User: The target is a cysteine methyltransferase from Candidatus Fermentithermobacillaceae bacterium, possibly just one domain.

Target sequence: MFADIFEIVKQVPPGMVTTYGRIAQMAGYYGASRMVGRAMSEAPPGLPCHRVVNAQGRIAPCWPEQRALLEAEGVSFKANGCVDLAKHLW

Starting nanobody: QVQLQESGGGLVQAGGSLRLSCVASGRTDGLIYMVWFRQAPGKERKFVAAITGETTYYAESVKGRFTISRDNAKNTVHLQMNSLKPEDTAVYYCHSYDYRSRENYWGKGTQVTVSS

Predicted starting complex, target first:
């Protein structure tokens, strides 16, 4: 059951992001960032999935609105297209 | 497979209003976000608005004028467009990303034309 992962994702505030690895750590699944990625495929509507990025701040490559959603919340991006984690990492 | 079908486009004078609808059918259980994009001829598709659960998002250019809403019983998303401007002229596309399959679904689009 992935309910603890979903509860952590719910806590990410607008204007911030977190990473798959940090969610795994917070949920007690050390080294299991891929399991977090799998759990997200079962995410309910309303969960702020767009606020989850990889360790470098990279958004999902095939999700065209993810960047626009983050920008609408005040998240800034570096020139390489990754979220500026120095400012926005939760 | 998911099918998205837009309706409600048309010709309207500047300052007028239109209401777009998008009906989703098929395997809709993986569709977490419902999104409107728009595309003027020769330009890239641009984000307009999105809804997930009860949370809504808007591009800055439409904030305060457009309202996205969802009727979950009918698997339908609406875009109420008020105070329309000629710059809003575009084909409006309904879109959803299936997070499970990592697939993008697009409707065929509906033309909105705002005359000055």
């Amino acid at each position: 059951m992935f309910a603890d992962i979903f509860e952590i994702v719910k806590q990410v505030p607008p204007g911030m992001v977190t990473t798959y690895g940090r969610i795994a750590q917070m949920a007690g699944y050390y080294g299991a960032s891929r399991m977090v990625g799998r759990a997200m495929s079962e995410a309910p509507p309303g969960l702020p999935c767009h606020r989850v990025v990889n360790a470098q701040g990279r958004i999902a490559p095939c999700w065209p609105e993810q960047r626009a959603l983050l920008e609408a919340e005040g998240v800034s991006f570096k020139a390489n297209g990754c979220v500026d984690l120095a400012k926005h990492l939760w | 497979q998911v099918q998205l079908q837009e309706s409600g486009g048309g010709l309207v004078q500047a300052g007028g209003s239109l209401r777009l609808s998008c009906v989703a059918s098929g395997r809709t259980d993986g569709l977490i976000y419902m999104v409107w994009f728009r595309q003027a001829p020769g330009k890239e598709r641009k984000f307009v608005a999105a809804i997930t659960g009860e949370t809504t998002y808007y591009a800055e250019s439409v904030k305060g004028r457009f309202t996205i809403s969802r009727d979950n019983a009918k698997n339908t998303v609406h875009l109420q467009m008020n105070s329309l401007k000629p710059e809003d002229t575009a084909v409006y596309y309904c879109h959803s990303y299936d997070y499970r399959s990592r697939e993008n679904y697009w409707g065929k689009g509906t033309q909105v034309t705002v005359s000055s």

Advisor: All structures and binding effects here are predictions from computer-modelled interfaces, not measurements.

User: Numbering sequentially along each chain, what does the nanobody's Thr52 to Arg do in CDR2?

Advisor: Predicted binding is essentially unchanged. Arginine keeps threonine's hydrogen bond to the target's Gly46 backbone and reaches Pro48, but lies near the target's Arg51, where charge repulsion may offset any benefit. The starting design remains the reference.

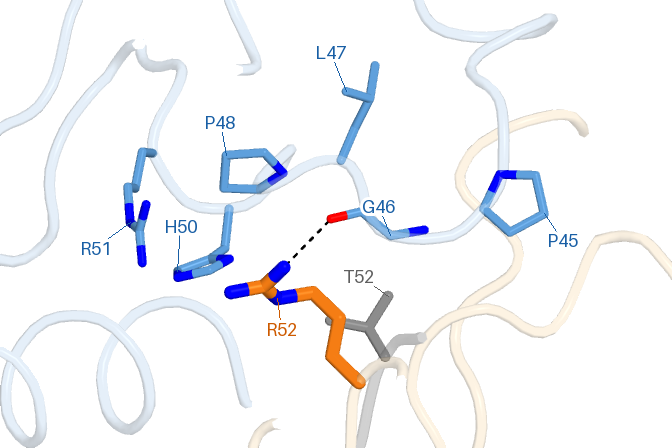
Thr52 to Arg near Gly46, Pro48 and Arg51, with the old side chain gray, the new one orange and target residues blue. Here and below, any dashes link polar atoms that lie close in one sampled model; the discussion ignores those that don't recur across predictions.

User: What about Ile32 to Asn in CDR1?

Advisor: The predicted effect is neutral, so the reference stays. Isoleucine rests against the target's Ala43, whereas asparagine hydrogen-bonds to that residue's backbone and touches Pro45, apparently an even trade.

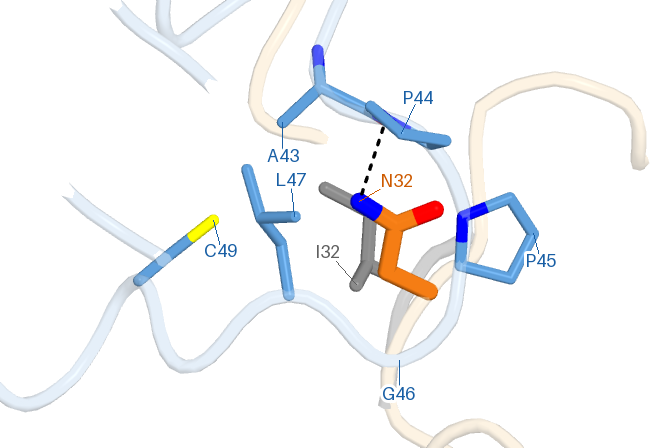
Ile32 to Asn beside the target's Ala43 and Pro45.

User: And Thr52 to His?

Advisor: This variant is predicted to bind about as well as the reference, and is set aside. Histidine still touches the target's Gly46 but loses the backbone hydrogen bond, suggesting that bond matters little.

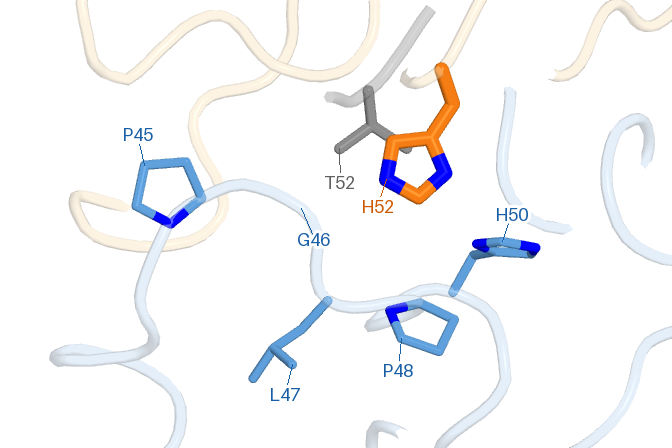
Thr52 to His beside the target's Gly46.

User: What happens with Tyr99 to Phe in CDR3?

Advisor: It brings a large predicted gain and becomes the reference. Tyrosine lies against the target's Met40, Ser41 and Trp63; phenylalanine exchanges Met40 for Cys49. This largely nonpolar patch probably favors a ring without a hydroxyl, which is costly to bury unpaired.

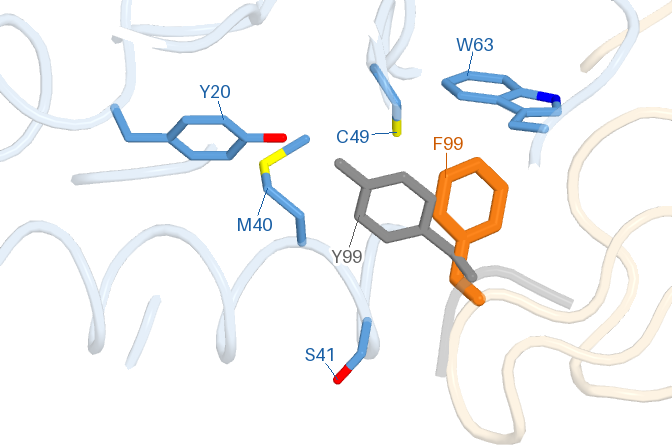
Tyr99 to Phe among the target's Met40, Ser41, Cys49 and Trp63.

User: How does Ala50 to Thr in CDR2 fare?

Advisor: It is predicted to destabilize the complex severely, and is dropped. Alanine only grazes the target's Leu69. With threonine, no reliable binding arrangement emerges, so crowding by the branched side chain is only a guess.

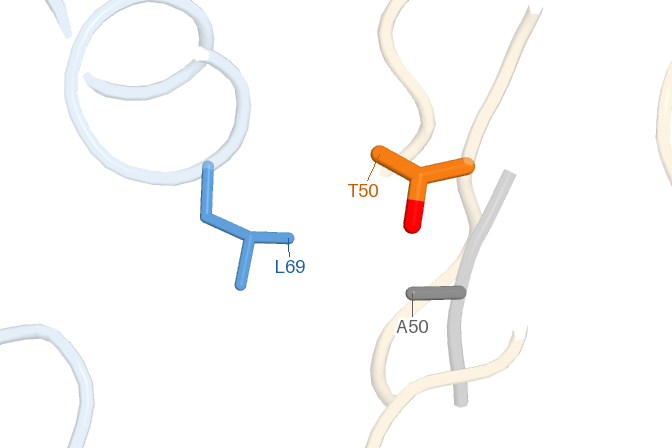
Ala50 to Thr near the target's Leu69.

User: What about Phe99 to Ser?

Advisor: The predicted effect is strongly negative, so phenylalanine stays. Serine hydrogen-bonds to the target's Ser41 backbone but gives up Cys49 and Trp63. That bond apparently cannot replace the ring's nonpolar contact.

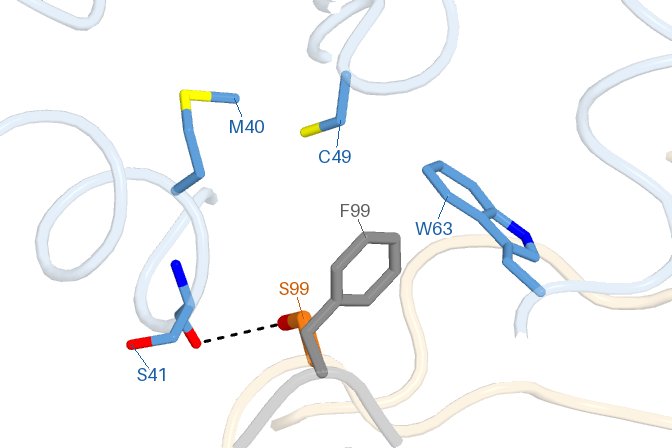
Phe99 to Ser near the target's Ser41, Cys49 and Trp63.

User: And Ile32 to Arg?

Advisor: This variant is predicted to bind better and becomes the reference. Arginine retains isoleucine's contact with the target's Ala43, hydrogen-bonds to its backbone and reaches Pro45, while the nanobody's Asn104 picks up the target's Pro64. Asparagine at 32 made a similar bond without benefit, so arginine's longer chain may matter.

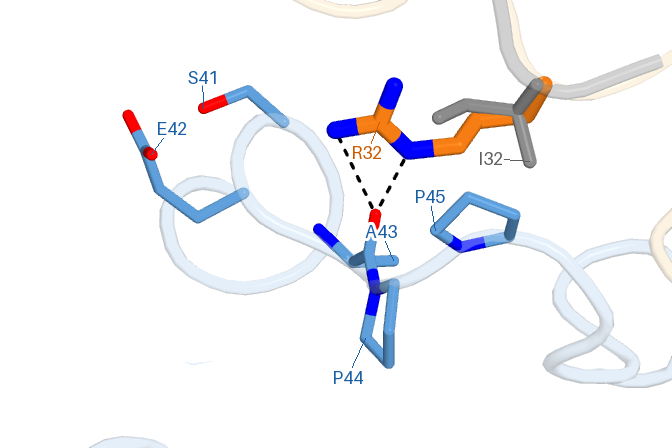
Ile32 to Arg along the target's Ala43, Pro44 and Pro45.

User: What does Asn104 to Ile do in CDR3?

Advisor: It causes a large predicted loss and is discarded. Asparagine hydrogen-bonds to the target's Cys62 backbone and touches Pro64; isoleucine merely rests against Cys62. The nanobody's Phe37 and Phe47 also lose contacts, so the bond may help seat the neighboring framework.

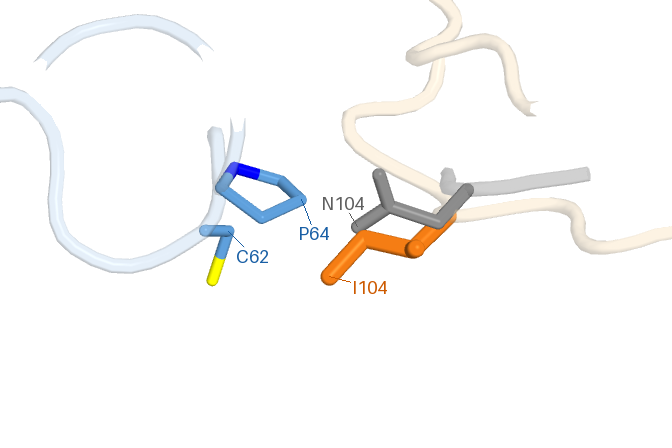
Asn104 to Ile near the target's Cys62 and Pro64.

User: How about Glu54 to Gly in CDR2?

Advisor: Predicted binding hardly changes, and the reference stands. Neither residue makes lasting contact with the target, which probably explains the indifference.

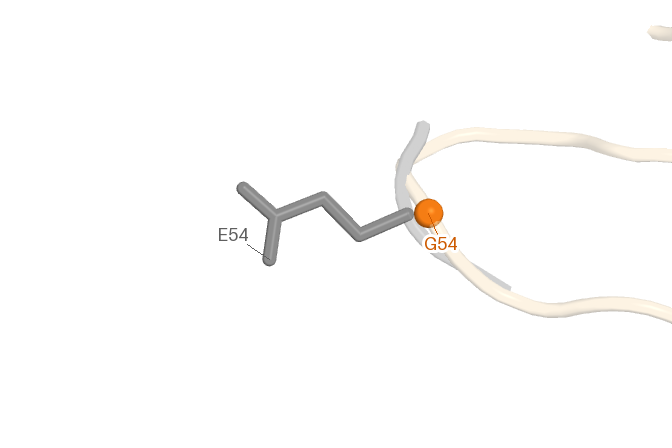
Glu54 to Gly, with no target residue close enough to show.

User: And Tyr58 to Ser, in the same loop?

Advisor: The predicted effect is negligible, so it is not kept. Both residues only brush the target's Ala72, so the ring seems to contribute little.

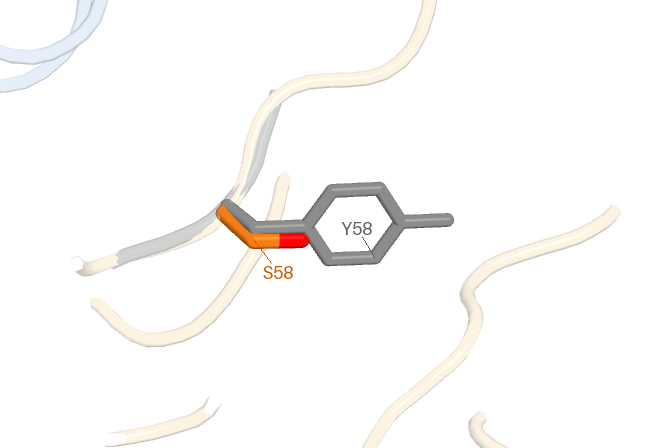
Tyr58 to Ser, with no target residue near enough to draw.

User: What happens with Arg32 to Tyr?

Advisor: It is predicted to bind worse, so arginine stays. Tyrosine touches the target's Gly46 but abandons Pro45 and the Ala43 backbone bond, while the nanobody's Thr52 loses its hold on Gly46. The rigid ring may fit this loop poorly, despite new contacts from the nanobody's Arg100 and Trp106.

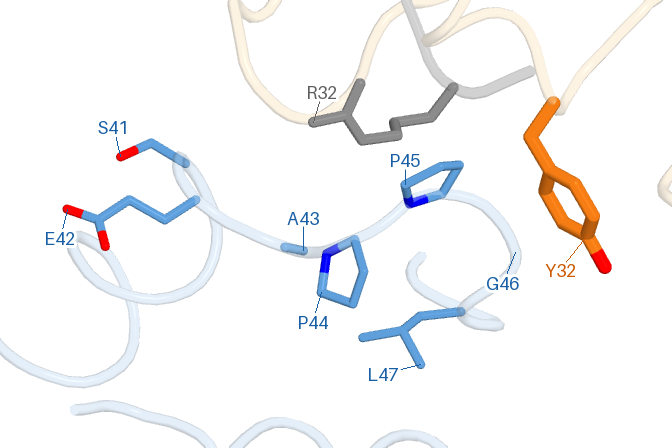
Arg32 to Tyr near the target's Ala43, Pro45 and Gly46.

User: What about Tyr58 to Phe?

Advisor: There is no appreciable predicted gain or loss, and the reference holds. Like tyrosine and serine, phenylalanine just skims the target's Ala72, consistent with a peripheral position.

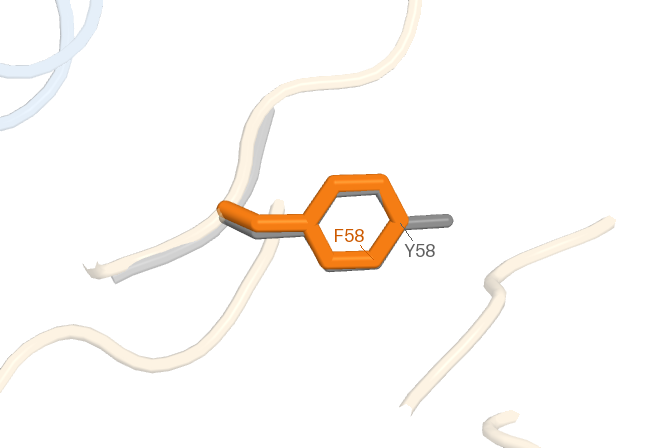
Tyr58 to Phe, with no target residue close enough to appear.

User: How does Tyr97 to Arg in CDR3 fare?

Advisor: The substitution is predicted to stabilize the complex and joins the reference. Tyrosine touches the target's Cys62 and Trp63; arginine keeps only Trp63. The nanobody's Trp106 regains the target's Pro64, while Arg32 stops resting against Ala43. A favorable interaction between arginine's positive charge and the tryptophan ring is plausible, but the contacts alone do not explain the gain.

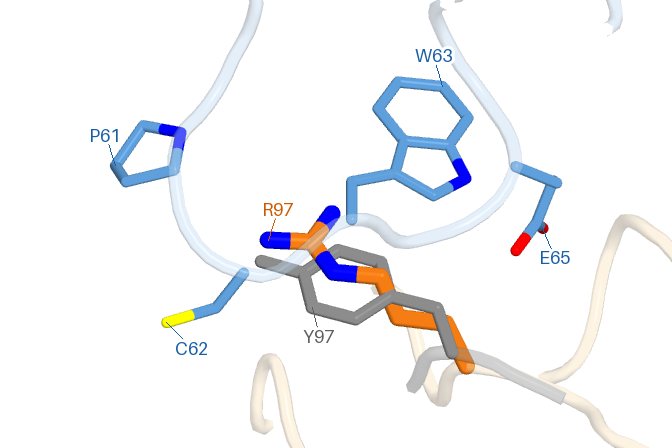
Tyr97 to Arg beside the target's Cys62 and Trp63.

User: And Phe99 to Thr?

Advisor: The predicted effect is negative, so phenylalanine is retained. Like serine, threonine bonds to the target's Ser41 backbone and loses Cys49 and Trp63, again suggesting that small polar residues cannot fill this site.

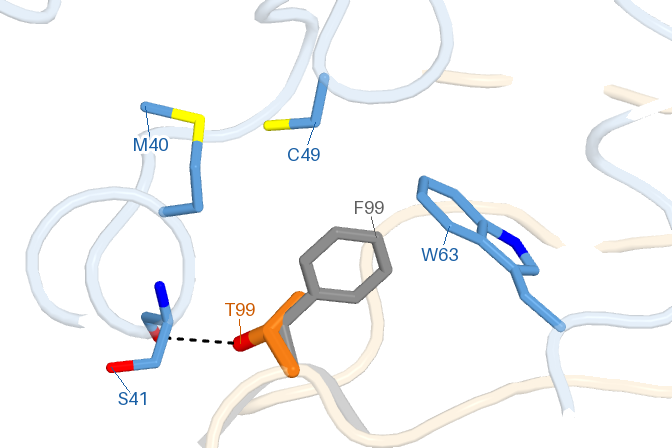
Phe99 to Thr near the target's Ser41, Cys49 and Trp63.

User: What does Tyr33 to Phe do in CDR1?

Advisor: It gives a predicted loss and is not adopted. The ring still lies against the target's His50, Trp63 and Leu69, but hydrogen bonds to the His50 side chain and the backbones of Leu47, Cys49 and His50 disappear. Unlike at position 99, the hydroxyl here has partners, which likely makes it worth keeping.

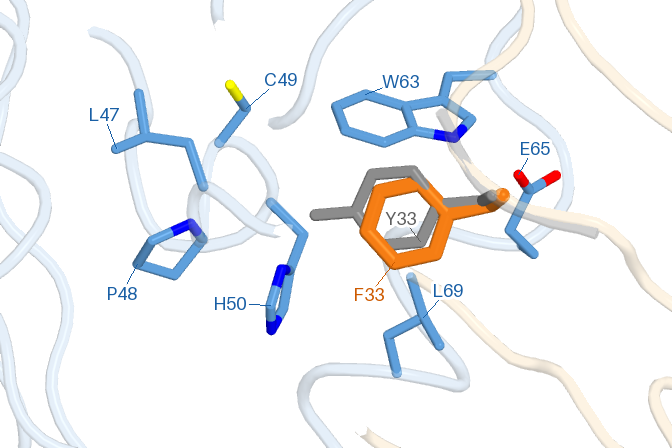
Tyr33 to Phe among the target's Leu47, Cys49, His50, Trp63 and Leu69.

User: What about Gly53 to Leu in CDR2?

Advisor: Predicted binding stays about level, leaving the reference unchanged. Glycine scarcely meets the target's Gly46, while leucine rests on it and Pro45. However, the nanobody's Tyr33 and Tyr57 lose hydrogen bonds to the target's Leu47 and His50, respectively, perhaps cancelling the benefit.

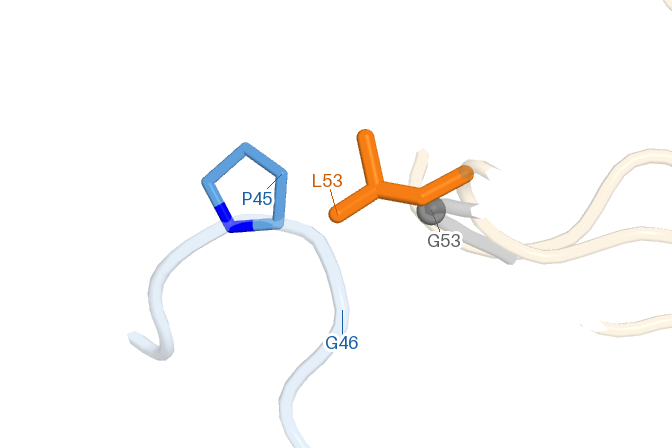
Gly53 to Leu beside the target's Pro45 and Gly46.

User: Which design comes out best?

Advisor: The one combining Tyr99 to Phe, Ile32 to Arg and Tyr97 to Arg. It is predicted to bind far better than the starting nanobody, with a confidently modelled interface.

Final sequence: QVQLQESGGGLVQAGGSLRLSCVASGRTDGLRYMVWFRQAPGKERKFVAAITGETTYYAESVKGRFTISRDNAKNTVHLQMNSLKPEDTAVYYCHSRDFRSRENYWGKGTQVTVSS

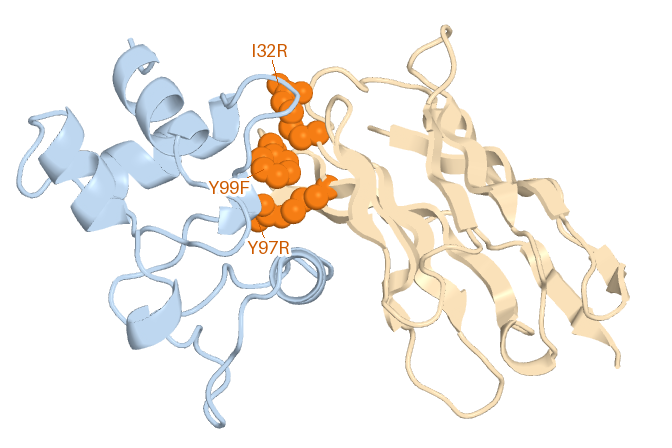
The final complex, with the target pale blue, the nanobody pale orange and side chains that differ from the start as orange spheres.

User: So what does this target want from a binder?

Advisor: The predictions favor surrounding the target's Trp63 with a hydroxyl-free phenylalanine at nanobody position 99, arginine at 97 and tyrosine at 33, whose hydroxyl bonds to the Leu47–His50 stretch. They also favor pairing the target's backbone, with Arg32 at Ala43 and Asn104 at Cys62.

The nanobody's Val35, Phe37, Phe47, Tyr57, His95 and Trp106 cover the target's surface from Pro64 to Glu73, though their importance is untested. Positions 52, 53, 54 and 58 tolerate the substitutions tried without predicted benefit.

The predictions argue against small polar residues at 99, phenylalanine at 33, tyrosine at 32, isoleucine at 104 and threonine in place of the small Ala50.